The target is a DUF4219 domain-containing protein from Ditrysia.

Target sequence: MLNLLASHATAHAANFEKLEGSSNFHTWKLSLKNILILEGLWDVTEGQNSDVVGQQHALAHICLSVKKELYQYVRNAKSAAAAWNNLSEVFEDRSLYRRVLLLRKLHRVDFTAYSSMNTYIEDVTTLVQQLHDIGRIVEDAEIADILLSGLPS

Starting minibinder sequence: SLEEKEKELKKLKSELGKTAIALGKVSSDSEESKKKKKAYEKQFQNLMQRIIELQAEIAKEKQ

All structures here are computed, and each mutation's effect is inferred from the modelled interface rather than measured.

Q: What happens with leucine in place of Lys18, in the binder's first helix?

A: The design is a far poorer predicted binder, so the starting design remains the parent sequence. Both side chains rest against the target's Asp140, but leucine offers that acidic residue no positive charge, a likely cause. A new salt bridge from binder Lys37 to target Glu122 does not compensate.

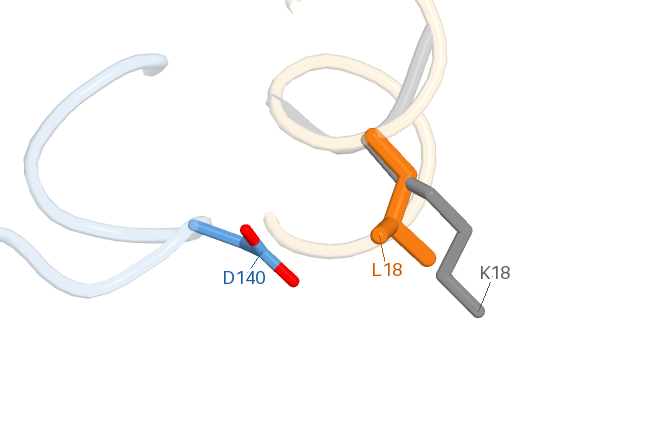
Leucine in place of Lys18 beside Asp140, with the old side chain gray, the new one orange and target residues blue. Only one of the repeated predictions is pictured each time, with dashes for its possible hydrogen bonds; the text goes by what most predictions agree on, which may be fewer bonds.

Q: What about glycine in place of Ala20 and proline in place of Gly24, both in the first helix?

A: Predicted binding is much weaker, and the pair is dropped. Ala20 lightly brushes the target's Ile121, Thr125, Ile143 and Leu147, while Gly24 grazes Thr125. The mutant cannot be placed reliably on the target. Glycine and proline both tend to destabilize helices, so either could be responsible.

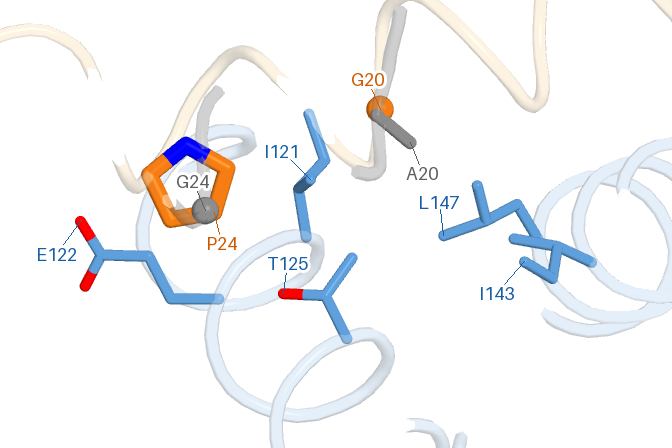
Glycine at 20 and proline at 24, with target Ile121, Glu122, Thr125, Ile143 and Leu147.

Q: How does valine do in place of Ile51, in the binder's second helix?

A: Predicted binding is about the same, and Ile51 stays. Valine is one carbon smaller but still meets the target's Leu148, apparently preserving enough of this hydrophobic contact.

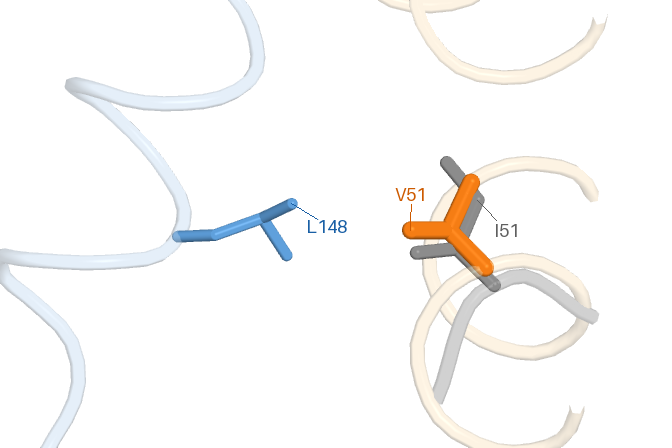
Valine in place of Ile51, with target Leu148.

Q: Suppose the binder has phenylalanine in place of Leu23 in the first helix, and leucine in place of Glu41 in the second?

A: This design is predicted to bind more tightly and becomes the parent sequence. Leu23 only skims the target's Ile121, whereas the larger phenylalanine ring lies against Asn118, Ile121 and Glu122. At 41, glutamate's hydrogen bond and packing with target Asn118 give way to a nonpolar contact between leucine and Met117. Binder Lys37 also gains a salt bridge to Glu122. Broader hydrophobic packing plausibly helps, though this comparison cannot divide the credit between the mutations.

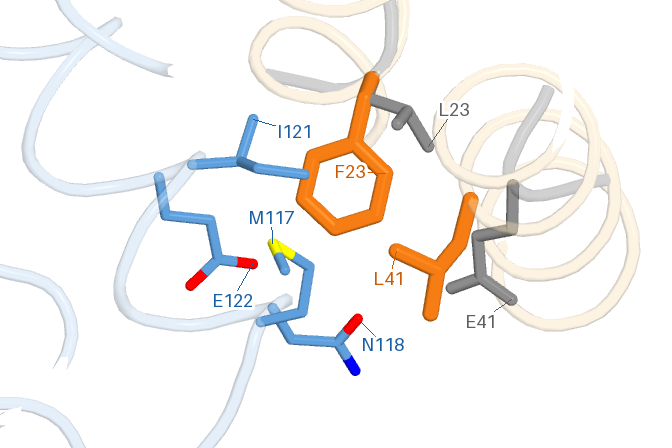
Phenylalanine at 23 and leucine at 41, with target Met117, Asn118, Ile121 and Glu122.

Q: What comes of histidine in place of Gly17 and leucine in place of Ile21, a helical turn apart?

A: The design is predicted to bind far more weakly, and neither mutation is kept. In the parent sequence, Gly17 just touches the target's Asp140, Ile143 and Ala144, and Ile21 sits against Thr125 and Ile143. No dependable bound arrangement emerges for the mutant. A histidine ring may not fit where glycine lets the helix approach closely, but this design alone cannot separate the two changes.

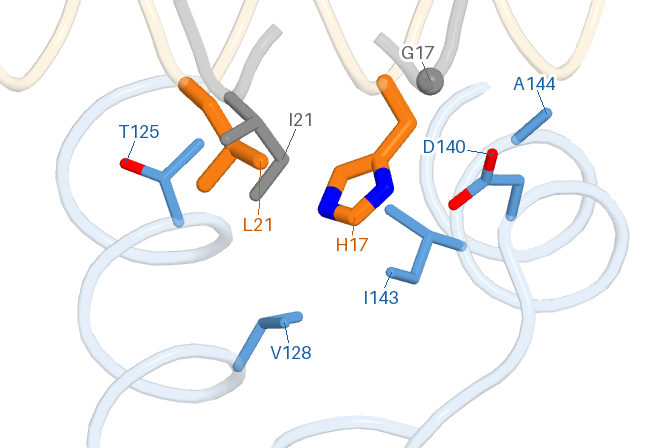
Histidine at 17 and leucine at 21, with target Thr125, Val128, Asp140, Ile143 and Ala144.

Q: How does the binder fare with methionine in place of Leu16, in the first helix?

A: It is a better predicted binder, and Met16 joins Phe23 and Leu41 in the parent sequence. Leucine and methionine both contact the target's Ala144 and Leu148, so the partners alone do not explain the gain. The flexible, unbranched methionine may settle more snugly onto this nonpolar surface.

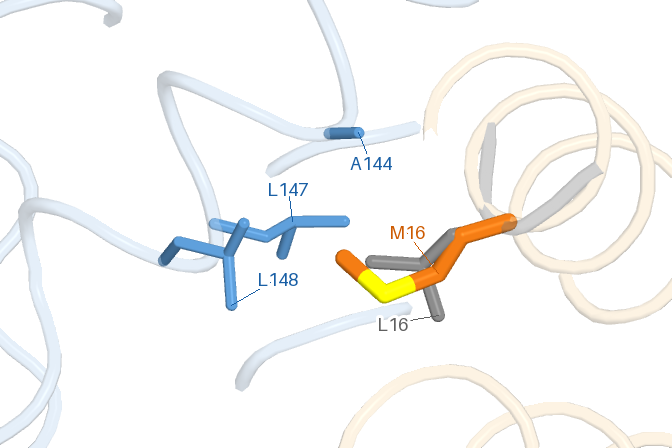
Methionine in place of Leu16, with target Ala144, Leu147 and Leu148.

Q: What follows from arginine in place of Lys18 together with asparagine in place of Gly24?

A: Predicted binding hardly moves, and the parent sequence stands. Arginine keeps lysine's positive charge and its contact with target Asp140. Where glycine only grazes the target's Thr125, asparagine lies against Glu122 and Thr125 and hydrogen bonds to Thr125, Thr126 and the Glu122 backbone. Extra hydrogen bonds need not help, since polar groups give up bonds to water to form them.

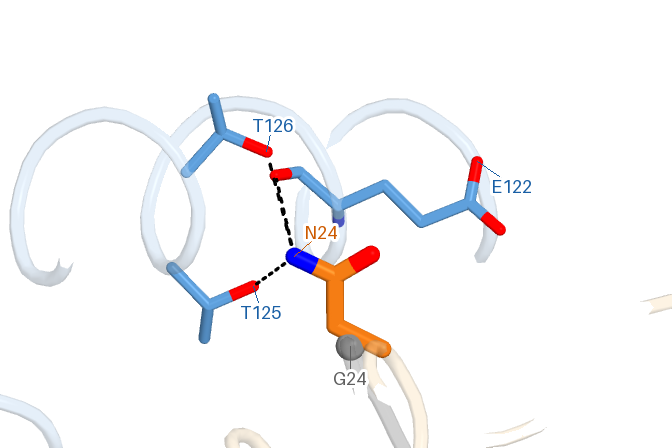
Asparagine in place of Gly24, with target Glu122, Thr125 and Thr126.

Q: And arginine in place of Gly24, with leucine in place of Lys37 in the second helix?

A: The result is a much poorer predicted binder, which is set aside. Arginine reaches the target's Thr125 and Thr126, hydrogen bonding to the latter. Leucine, however, loses Lys37's packing and salt bridge with target Glu122 and finds no lasting partner. The lost charge pair is a plausible cause, but arginine's bulk could also contribute.

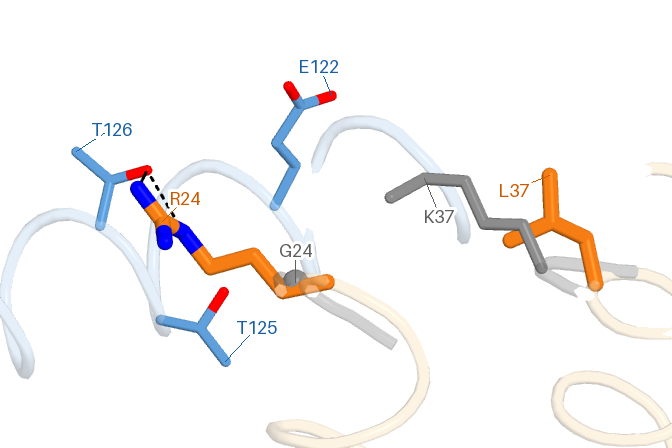
Arginine at 24 and leucine at 37, with target Glu122, Thr125 and Thr126.

Q: What if asparagine in place of Gly24 is paired with lysine in place of Met48, in the second helix?

A: The design is predicted to bind about as tightly as the parent sequence and is not adopted. Asn24 again contacts the target's Glu122 and Thr125, with hydrogen bonds to Thr125 and Thr126. Met48 rests on target Met117, while lysine instead meets Leu151, in a target loop.

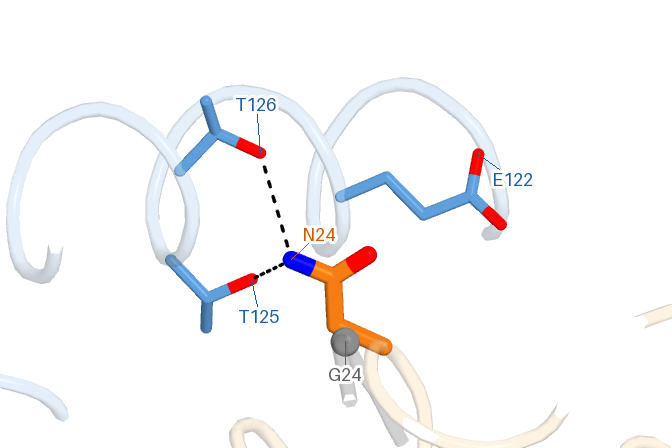
Asparagine in place of Gly24, shown with Glu122, Thr125 and Thr126 of the target.

Q: What does lysine in place of Met48 do alone?

A: Predicted binding is essentially unchanged, so Met48 stays. The contact again shifts from the target's Met117 to Leu151. Lysine's hydrocarbon stretch can lie against a leucine while its charged tip stays in water, which may explain the tolerance.

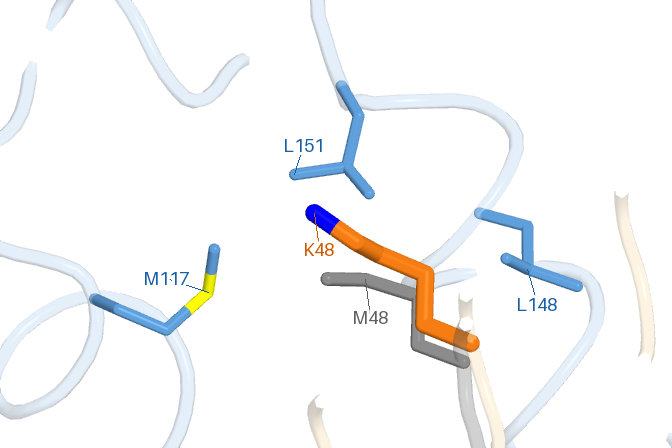
Lysine in place of Met48, with target Met117, Leu148 and Leu151.

Q: How about combining arginine in place of Lys18 with lysine in place of Met48?

A: This is neither a better nor a poorer predicted binder, and the parent sequence is retained. Arg18 holds the contact with target Asp140, and Lys48 trades Met117 for Leu151. Each position still has a partner, perhaps why little changes.

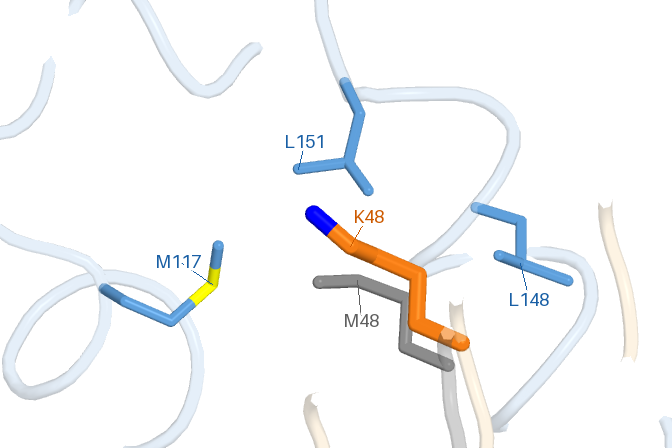
Lysine in place of Met48, beside the target's Met117, Leu148 and Leu151.

Q: What is the effect of leucine in place of Ile21 by itself?

A: Predicted binding stays level, and Ile21 is kept. Leucine, with the same size and nonpolar character, covers the same target residues, Thr125 and Ile143. This points to His17 as the likelier culprit in the earlier pairing, although the parent sequence has since gained Met16.

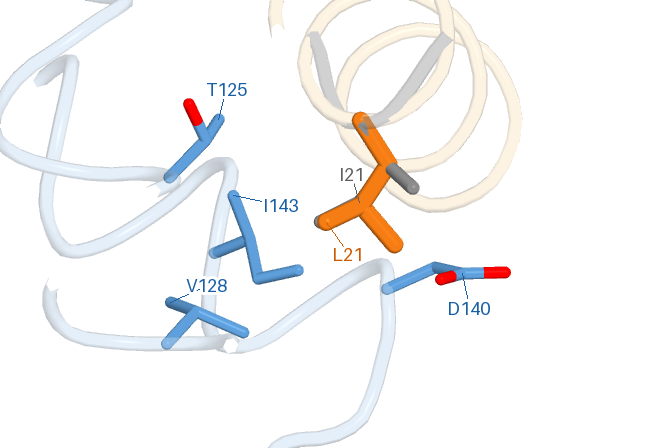
Leucine in place of Ile21, with target Thr125, Val128, Asp140 and Ile143.

Q: What does asparagine in place of Gly24 do on its own?

A: The design is a comparable predicted binder, so Gly24 remains. Asparagine adds packing with the target's Glu122 and Thr125 and hydrogen bonds to Thr125 and Thr126, but binder Ile21 loses its contact with Thr125. The gains and the loss may offset each other.

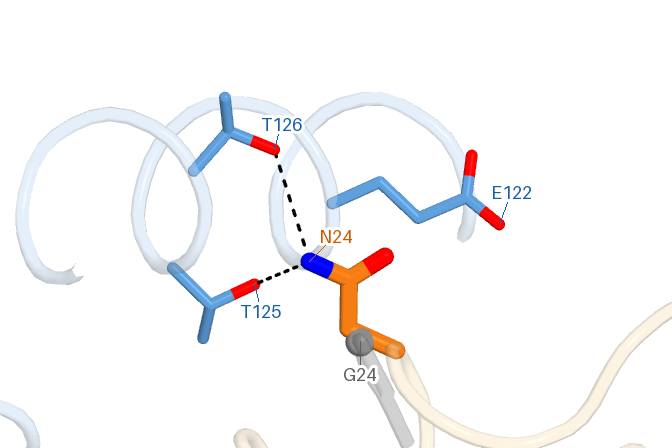
Asparagine replacing Gly24, next to target Glu122, Thr125 and Thr126.

Q: What happens with aspartate in place of Lys13, in the first helix?

A: Predicted binding is far weaker, and the mutation is rejected. Lys13 lies across the target's Ala141, Ala144 and Asp145 and forms a salt bridge with Asp145. The mutant's position on the target is uncertain. Aspartate is probably too short to reproduce the packing, and it would bring a negative charge toward another negative charge.

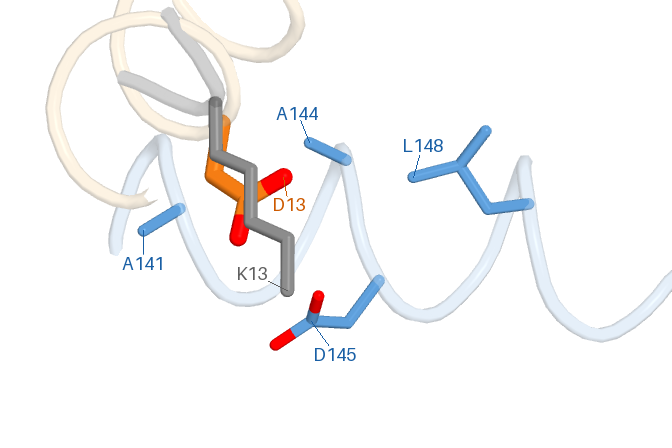
Aspartate in place of Lys13, laid onto the earlier design's pose, with target Ala141, Ala144, Asp145 and Leu148.

Q: How does arginine in place of Lys18 fare as the only mutation?

A: It is predicted to bind about equally well, and Lys18 stays. Both residues contact target Asp140. Leucine also makes that contact yet fares much worse, suggesting that a long, positively charged side chain matters here, even though no salt bridge is seen.

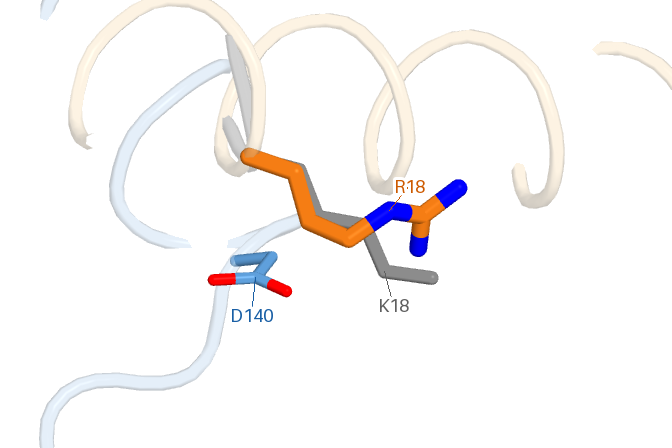
Arginine in place of Lys18, with target Asp140.

Q: What if arginine in place of Lys18 comes with glycine in place of Ser33, in the second helix?

A: There is no clear change in predicted binding, and neither is carried forward. Arg18 preserves the contact with target Asp140. Neither serine nor glycine at 33 consistently touches the target, so that change seems to have little to disturb.

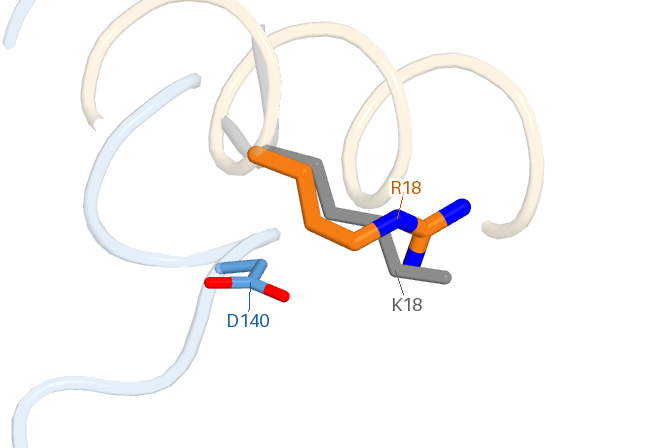
Arginine replacing Lys18, beside the target's Asp140.

Q: And asparagine in place of Gly24 with alanine in place of Lys35, in the second helix?

A: Predicted binding is much as before, leaving the parent sequence intact. Asn24 again meets the target's Glu122 and Thr125 and hydrogen bonds to Thr125 and Thr126, while binder Ile21 loses Thr125. Position 35 has no stable target partner with either side chain, so its charge appears dispensable.

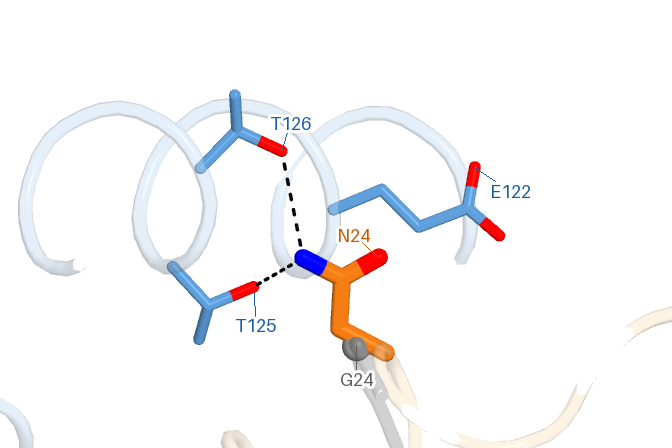
Asparagine at position 24, with target Glu122, Thr125 and Thr126.

Q: What comes of glutamate in place of Leu41, restoring the starting residue?

A: The design is predicted to bind much more weakly, so Leu41 stays. Glutamate contacts the target's Met117 as leucine does, but sets a charge against that nonpolar side chain and does not recover its original hydrogen bond to Asn118. This isolates leucine's value when Phe23 and Met16 are present, while Phe23's own contribution remains untested.

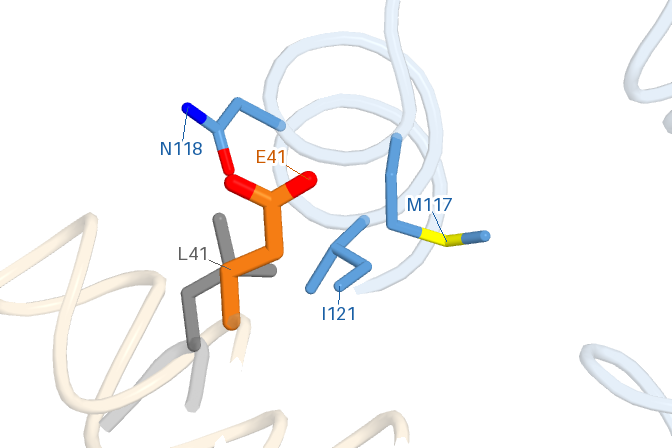
Glutamate in place of Leu41, with target Met117, Asn118 and Ile121.

The best design overall carries Met16, Phe23 and Leu41. It is a far better predicted binder than the starting design, with a confidently modelled interface.

Final sequence: SLEEKEKELKKLKSEMGKTAIAFGKVSSDSEESKKKKKAYLKQFQNLMQRIIELQAEIAKEKQ

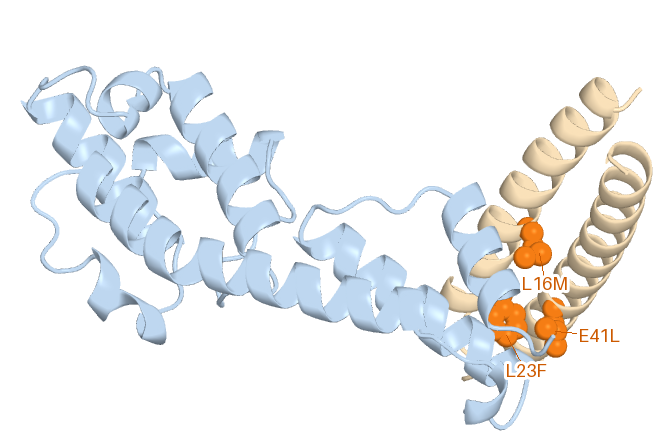
The whole final complex, with the target pale blue, the binder pale orange and side chains that differ from the start as orange spheres.

For this target's largely helical site, the predictions favor hydrophobic packing supported by positive charges. On the binder, that means methionine at 16 against the target's Ala144 and Leu148, isoleucine or leucine at 21 against Thr125 and Ile143, and leucine at 41 against Met117. Binder Phe23 covers Asn118, Ile121 and Glu122, while the unvaried Phe44 covers Met117, Ile121 and Leu147.

The target's acidic residues appear to want basic partners: lysine at 13 for Asp145, lysine or arginine at 18 for Asp140, and probably lysine at 37 for Glu122. Binder positions 33, 35, 48 and 51 tolerate the substitutions tried, and asparagine's extra hydrogen bonds at 24 bring no predicted gain.

The predictions argue against aspartate at 13, leucine at 18 and glutamate at 41. On the less certain evidence of paired mutations, they also disfavor bulk at 17, glycine at 20 with proline at 24, and arginine at 24 with leucine at 37.